Interviewer: The site on phosphoglycerate mutase from Acetobacteraceae mixes charged, aromatic and aliphatic side chains across helices and loops. How does a binder cover the oily parts while satisfying the charges beside them?

The target sequence is: MIVLRHCESEFNRLFTATRRDPGIADPPLSAHGHTQAEGLVQALAGQTIQRIIVSPFTRTLQTAAPVARALGLRPSVHPLIRERAAFSCDVGSPPAQLALAWPELDFSGLEETWWTTGIESPENVEERARIFRAEMSASPHWRNTLVVSHWGFLIAFTAASMENGSWRRIDPTEPLPAP

The starting minibinder, 94 residues long, is: MSILELLEKMEAEAKANPLMREYILEDVQVAKRRLEAYEKAKAEGSPAEREAPIKFVQAMIYLEQRVYKNLEKATDEFLKLFDSLIEKYKKEFL

A model of the two together, with the target as the first chain:
């Protein structure tokens, strides 16, 4: 499978500039983040992708959108791959609001508050990652799946820190490498 | 000081400060518990010896970002201990 950390968001941009939580719930991609997302069409062109799984955050939906359009794929929304909650950006949008903004996607399986409220422990993120790894390992289609997620979730899933807009291949059936 | 002693002092400092209790303390405690689990597994030669360092590294990555993103909430003493921890951790595990 391919795991992708969402491209630069307005939260990332403003936090880097000020080192303060800018107070933006469910931030969109920055202008640079949209440029990164368009660039993924060519960057992933050598990969066989037949399924796209996205977290319900606007920044992951927007990151996936250029690739999904280029491939004629409809991303499936999965709440387990959401970010580790700690900041304003980790407050999501209600499913009804997402459905208005993304009428082609199915949000019907989401709870009204599908994001973690408050500050999430490392162990909670790792539990979500373990469950998602089991789902991917059992899927016959995991090799050709693109997963668009977040830094904190991908630490739990890969044991590696990833940059905005970066991607890597992962085998969900294999144990994590020793450090 | 050892990595464990640094984590113990950081835990004590974080417990004494309300903002660090809310935003930082849990990541310190998880890192400390995982280091303890690794040292125990290594001393006993248990099967957990292969998994324990991975879990500790994951906890340290989380702790490092948690502190970086909450610098204004940390005391100067905590940040001094944290700088020493990161230097020692990188030499011994990376």
């Amino acid at each position: 499978m391919i795991v992708l950390r969402h491209c630069e968001s307005e939260f990332n941009r403003l936090f880097t500039a000020t080192r303060r939580d800018p107070g933006i719930a469910d931030p969109p991609l920055s202008a640079h983040g949209h440029t990164q997302a368009e660039g993924l069409v060519q960057a992933l062109a050598g990969q066989t992708i037949q399924r796209i799984i996205v977290s319900p955050f606007t920044r992951t939906l927007q990151t996936a959108a250029p690739v999904a359009r280029a491939l004629g794929l409809r991303p499936s929304v999965h709440p387990l791959i959401r970010e580790r909650a700690a900041f304003s950006c980790d407050v999501g949008s209600p499913p009804a609001q997402l459905a208005l903004a993304w009428p082609e996607l199915d949000f019907s399986g989401l709870e009204e508050t599908w994001w973690t409220t408050g500050i999430e422990s490392p162990e909670n993120v790792e539990e979500r990652a373990r469950i998602f790894r089991a789902e991917m390992s059992a899927s016959p289609h995991w090799r050709n799946t693109l997963v668009v997620s977040h830094w904190g979730f991908l630490i739990a899933f890969t044991a590696a820190s990833m940059e905005n807009g970066s991607w890597r291949r992962i085998d969900p059936t294999e144990p994590l490498p020793a450090p | 000081m050892s990595i464990l002693e640094l984590l113990e002092k950081m835990e004590a400092e974080a417990k004494a400060n309300p903002l660090m209790r809310e935003y930082i303390l849990e990541d310190v405690q998880v890192a400390k518990r995982r280091l303890e689990a690794y040292e125990k597994a290594k001393a006993e030669g248990s099967p957990a010896e292969r998994e324990a360092p991975i879990k500790f590294v994951q906890a340290m990555i989380y702790l490092e970002q948690r502190v970086y993103k909450n610098l204004e909430k940390a005391t100067d003493e905590f940040l001094k201990l944290f700088d020493s921890l990161i230097e020692k951790y990188k030499k011994e595990f990376l």

Designer: It approaches that problem with its second and third helices. All structures and binding effects here are a model's predictions, untested by any assay. Each design is compared with the parent sequence, meaning the best one so far.

Interviewer: What does Glu26Tyr+Tyr68Glu do to the binder?

Designer: It is predicted to weaken binding greatly. In the parent sequence, Glu26 on helix 2 lies against the target's Ser121, and Tyr68 on helix 3 against its Arg19. The variant cannot be placed reliably, so its contacts offer no explanation, and both swaps are dropped.

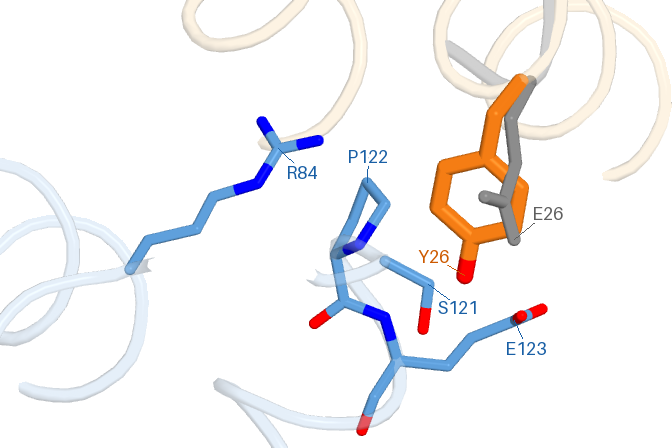
Glu26Tyr is overlaid on the earlier pose, with the old side chain gray, the new one orange, and target Arg84, Ser121, Pro122 and Glu123 blue. Here and below, any dashes link polar atoms that lie close in one sampled model; the text follows the consensus of the predictions, so the two can differ.

Interviewer: How about Val30Tyr+Gln58Trp?

Designer: This design is expected to be a much weaker binder. Val30 originally touches target Pro122, while Gln58 hydrogen-bonds to the target backbone at Ile155 and Ala156. Large rings may crowd these spots, but with no trustworthy bound structure that remains a guess.

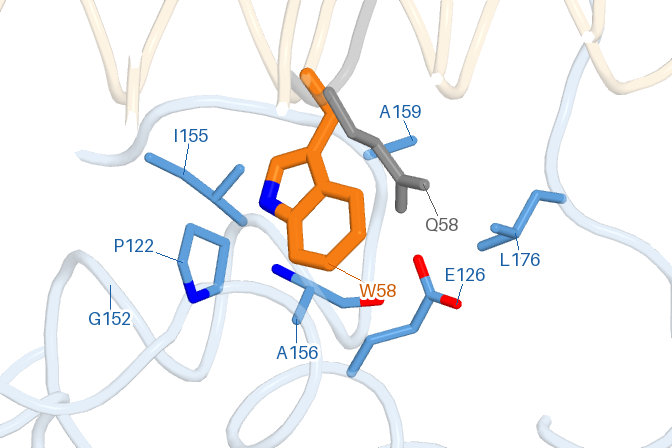
Gln58Trp is shown with target Ile155, Ala156, Ala159 and Leu176.

Interviewer: And Asp27Leu alone?

Designer: That is expected to hurt. Asp27, on helix 2, forms a salt bridge with target Arg84, which leucine trades for contact with target Pro122. Binder Arg34 gains a bridge to target Glu123, but apparently neither gain makes up for the original charge pair.

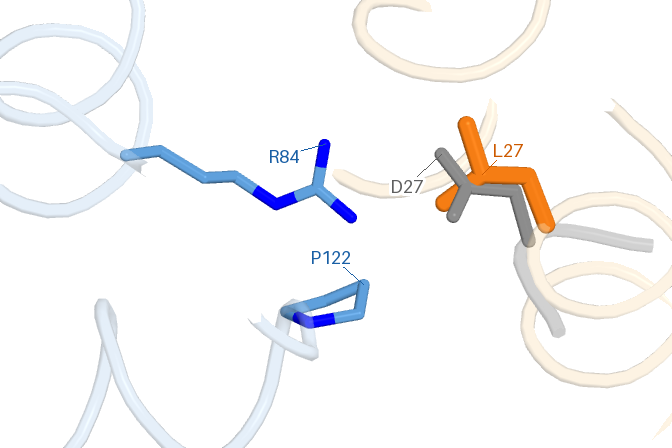
Asp27Leu appears beside target Arg84 and Pro122.

Interviewer: What comes of Lys69Tyr?

Designer: The predicted effect is positive, and Tyr69 enters the parent sequence. Both side chains reach from helix 3 to the target's Phe15 and Phe87. An aromatic ring probably suits those phenylalanines better than a flexible chain with a charged tip.

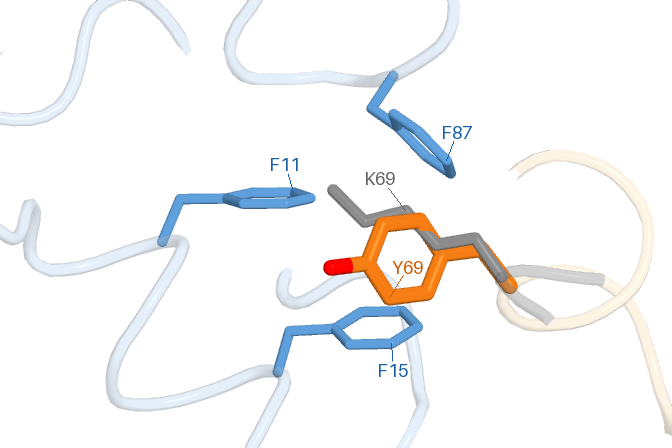
Lys69Tyr is drawn with target Phe11, Phe15 and Phe87.

Interviewer: Where does Glu26Leu+Arg34Tyr lead?

Designer: It is predicted to weaken binding. Leu26 keeps target Ser121 and adds Pro122. Farther along helix 2, Tyr34 touches target Glu123 and Glu126, but offers Glu126 a hydrogen bond where arginine makes a salt bridge. Losing that charge pair may be the cost, though the swaps aren't separated.

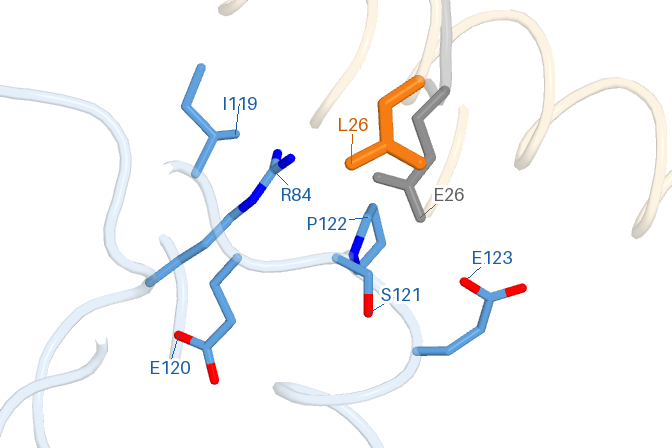
Glu26Leu is shown near target Ser121, Pro122 and Glu123.

Interviewer: What about Glu26Gln+Arg66Met?

Designer: The pair is predicted to strengthen binding, and both swaps carry forward. Previously, Glu26 sits near the target's negative Glu123, and Arg66 near its positive Arg84. Now Gln26 touches target Ser121 and Pro122, while Met66 settles against target Arg84, Ala86 and Ile119. Binder Gln65 and Tyr69 also pick up target Phe87 and Phe11, respectively. Less repulsion and better packing plausibly contribute, but neither swap can be credited alone.

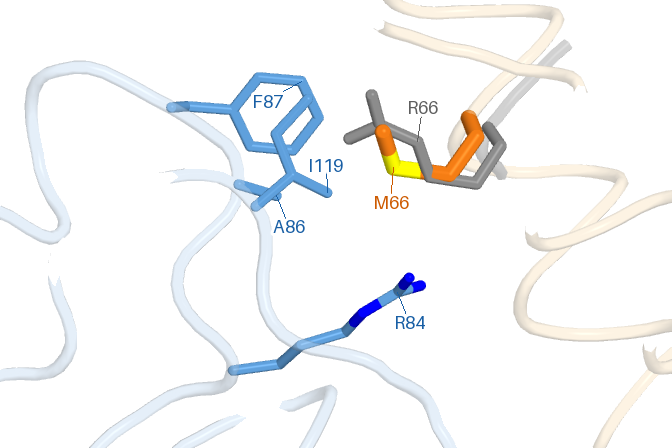
Arg66Met appears with target Arg84, Ala86, Phe87 and Ile119.

Interviewer: How does Asp27Trp+Glu72Trp fare?

Designer: The predicted effect is strongly negative. Trp27 touches target Arg84 and Pro122 but cannot form the salt bridge, and binder Met66 loses contact with that arginine. Trp72 meets target Arg20, as glutamate does. Given the Asp27Leu result, the missing aspartate is the likelier cause.

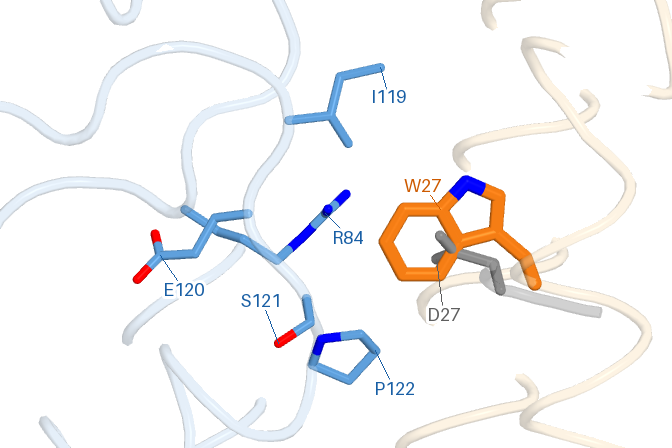
Asp27Trp is drawn with target Arg84, Ile119 and Pro122.

Interviewer: And Gln65Asn?

Designer: Predicted binding is about the same, so the parent sequence stays. The shorter amide on helix 3 still reaches target Trp151 but loses Phe87, and binder Tyr69 loses target Phe11. Those contacts seem dispensable here.

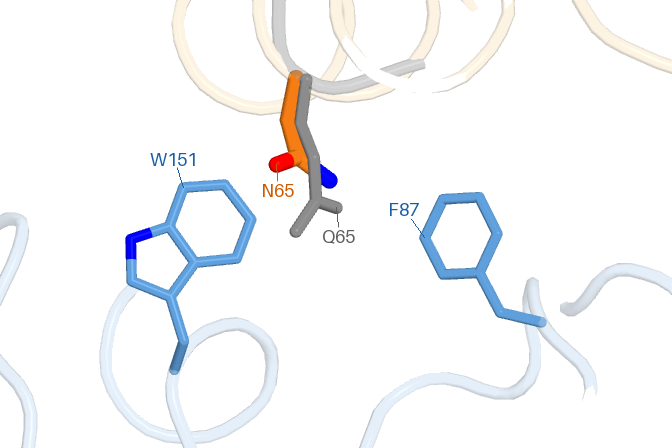
Gln65Asn is shown beside target Phe87 and Trp151.

Interviewer: What happens with Tyr62Trp+Asp76Pro?

Designer: It is expected to hurt badly. Tyr62 nestles among the target's Arg84, Pro122, Trp151, Gly152 and Ile155, hydrogen-bonding to the Gly152 backbone. Tryptophan loses Arg84 and Gly152 and reaches target Val125, Glu126 and Ala156 instead, suggesting a poor fit for the larger ring. Binder position 76 has no lasting target contact either way, but proline could disturb helix 4.

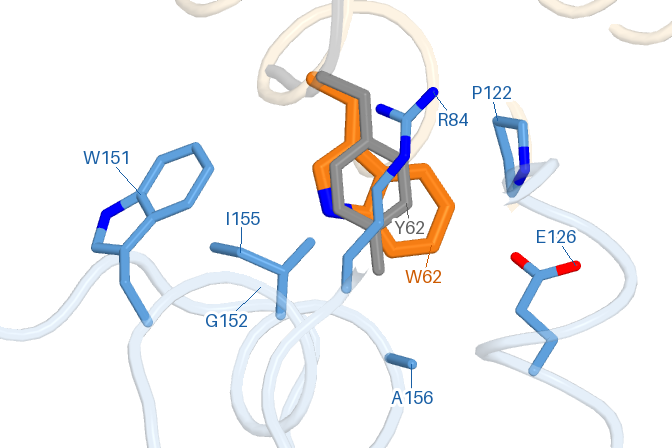
Tyr62Trp appears among target Arg84, Pro122, Trp151, Gly152 and Ile155.

Interviewer: What does Glu72Tyr do?

Designer: The predicted effect is neutral, and the swap is not kept. Either side chain rests against target Arg20, so a negative charge seems unnecessary here. Binder Gln65 and Met66 lose target Phe87 and Ile119, respectively, at no evident net cost.

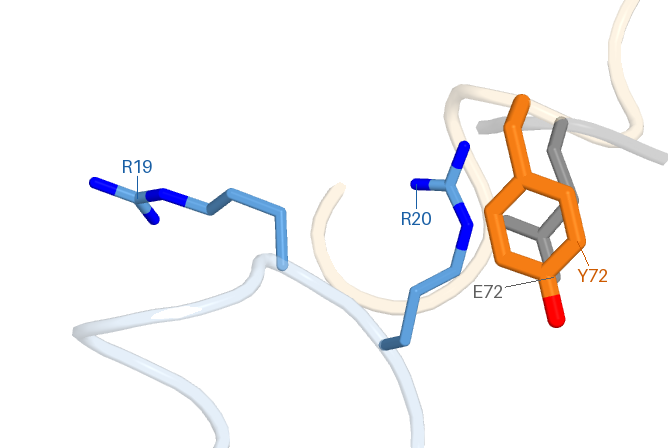
Glu72Tyr is drawn with target Arg19 and Arg20.

Interviewer: How about Gln58Leu+Asn70Leu?

Designer: It is expected neither to help nor to hurt, so the parent sequence stands. Leu58 gives up the hydrogen bonds to the target backbone but still touches target Ile155 and Ala159. Leu70 rests on target Phe87, which asparagine only grazes. New packing may offset the lost bonds, or neither may matter much.

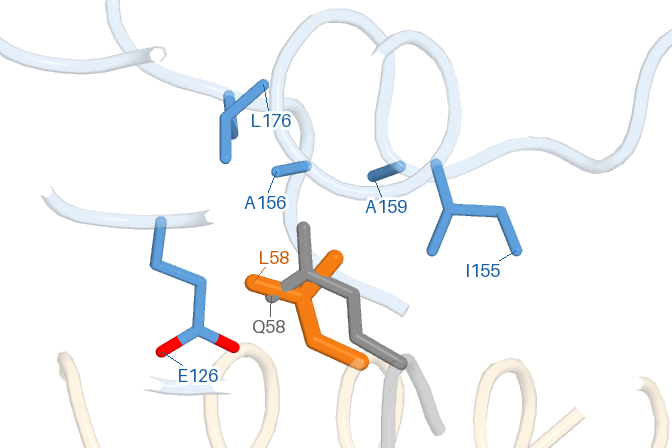
Gln58Leu is shown with target Ile155, Ala156 and Ala159.

Interviewer: And Glu22Asp+Gln26Lys?

Designer: That design is expected to be a weaker binder. Position 22 only brushes target Ile119 with either acid, while Lys26 keeps target Ser121 but loses Pro122. This points tentatively to the lysine, although aspartate is also a poorer helix former than glutamate.

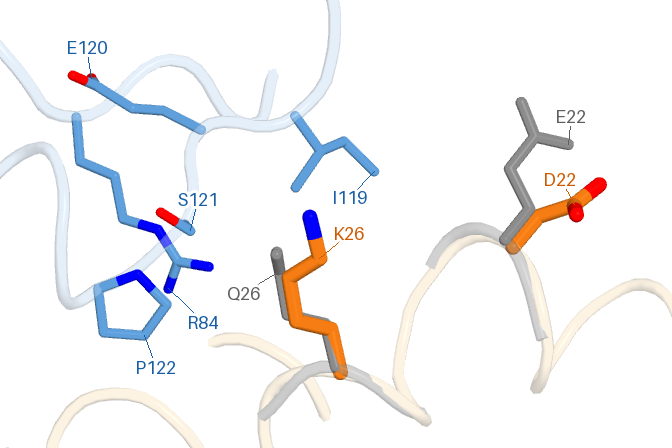
Gln26Lys and Glu22Asp appear with target Arg84, Ile119, Ser121 and Pro122.

Interviewer: What is the prediction for Asp27Arg+Tyr69Arg?

Designer: It is predicted to weaken binding sharply, and no dependable bound arrangement emerges. Judging from the parent sequence, Arg27 would face a like charge in target Arg84, and Arg69 would replace a ring among the target's Phe11, Phe15 and Phe87. Either could be costly.

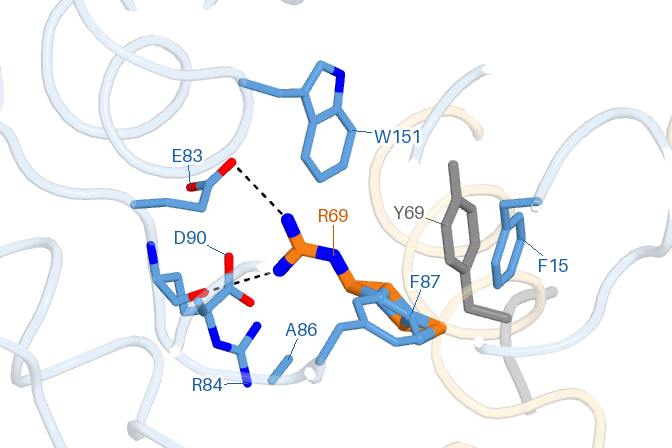
Tyr69Arg is drawn with target Phe15, Arg84, Phe87 and Trp151.

Interviewer: What comes of Pro53Leu+Ile61Asp?

Designer: It is expected to help, and both swaps join the parent sequence. Leu53 touches target Pro179 as proline does, and Asp61 keeps isoleucine's neighbors, target Trp151 and Ile155. Binder Arg50 gains target Ala178, while binder Gln58 loses target Ala159. These contacts don't explain the gain, especially with an acid beside oily groups. Replacing proline might steady helix 3, but that swap isn't isolated.

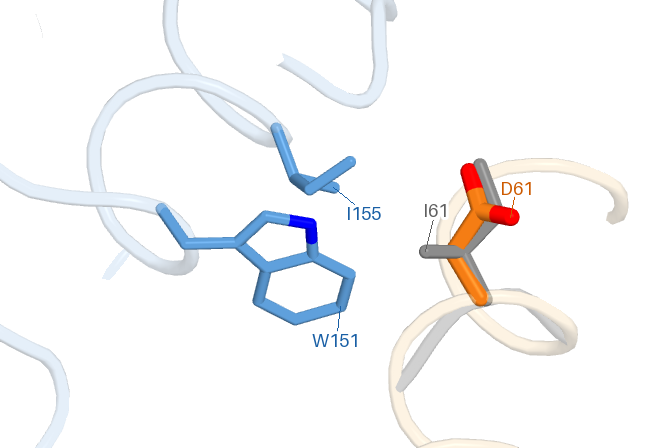
Ile61Asp is shown beside target Trp151 and Ile155.

Interviewer: And Leu53Val?

Designer: Binding is predicted to stay much the same, so leucine remains. Valine also reaches target Pro179, suggesting that this spot accepts either size of aliphatic side chain.

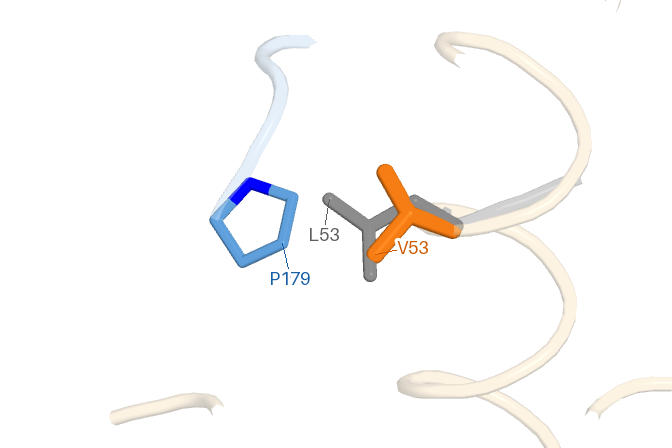
Leu53Val appears next to target Pro179.

Interviewer: How does Arg34Lys+Tyr62Trp compare?

Designer: It is expected to be a far weaker binder. Lys34 preserves the salt bridge to target Glu126, so suspicion falls on Trp62. This time it keeps the hydrogen bond to target Gly152, so losing that bond cannot explain both Trp62 designs. In both, the ring loses its packing against target Arg84 and Gly152 and meets Val125 and Glu126, which suggests a problem of shape.

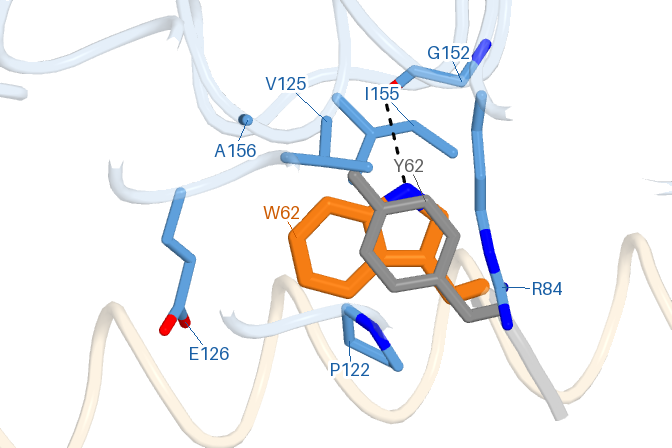
Tyr62Trp is drawn among target Arg84, Pro122, Val125, Glu126 and Gly152.

Interviewer: What about Tyr68Glu+Glu72Pro?

Designer: The predicted effect is negligible, and neither swap is kept. Tyr68 touches target Phe15 and Arg19 and hydrogen-bonds to the latter, whereas Glu68 merely skims Phe15. Pro72 retains contact with target Arg20. These positions appear tolerant, hinting that Glu26Tyr is the larger liability in Glu26Tyr+Tyr68Glu, although the backgrounds differ.

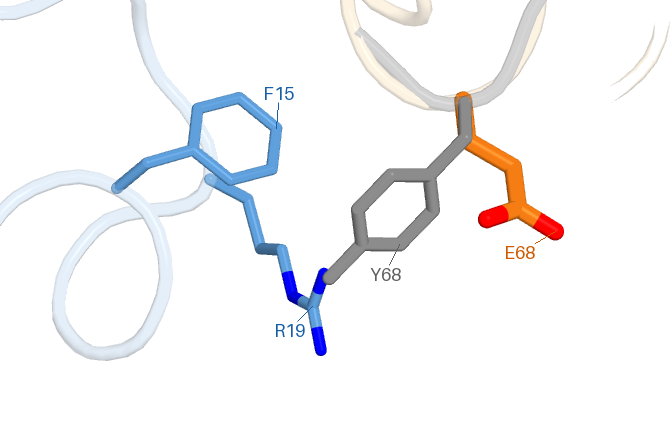
Tyr68Glu is shown with target Phe15 and Arg19.

Interviewer: Which design comes out best overall?

Designer: The one carrying Glu26Gln+Pro53Leu+Ile61Asp+Arg66Met+Lys69Tyr. It is expected to be a much stronger binder than the start, and its interface is modelled with confidence.

Its sequence is: MSILELLEKMEAEAKANPLMREYILQDVQVAKRRLEAYEKAKAEGSPAEREALIKFVQAMDYLEQMVYYNLEKATDEFLKLFDSLIEKYKKEFL

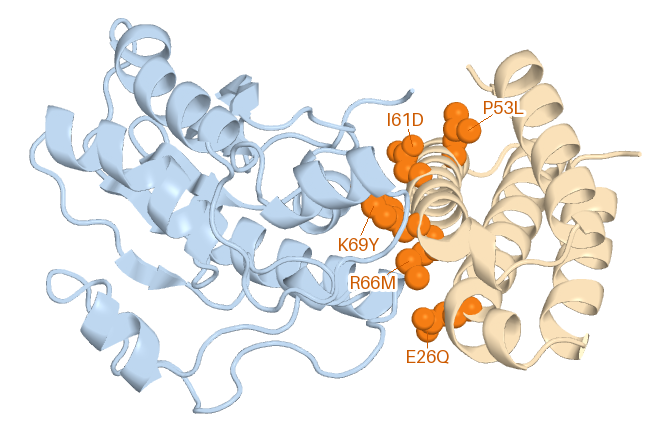
The whole complex shows the target in pale blue and the binder in pale orange, with side chains that differ from the start as orange spheres.

Interviewer: So what does this target want from a binder?

Designer: Along binder helix 2, the predictions favor complementary charges: Asp27 for target Arg84, Arg33 for target Glu123, and a positive residue at 34 for target Glu126. Neutral glutamine at 26 sits against target Ser121 and Pro122.

Along helix 3, they favor well-fitted packing: Tyr62 between target Arg84, Trp151 and Gly152, Met66 beside target Arg84 and Ile119, and Tyr69 among the target's phenylalanines. Aliphatic residues at binder positions 53, 54 and 57 cover the target loop from Leu176 to Pro179. Binder positions 65, 68 and 72 look more forgiving.

The predictions argue against replacing the binder's Asp27 and, less directly because the swaps come in pairs, against tryptophan at 62, large rings at 26, 30 or 58, and like charges facing each other across the interface.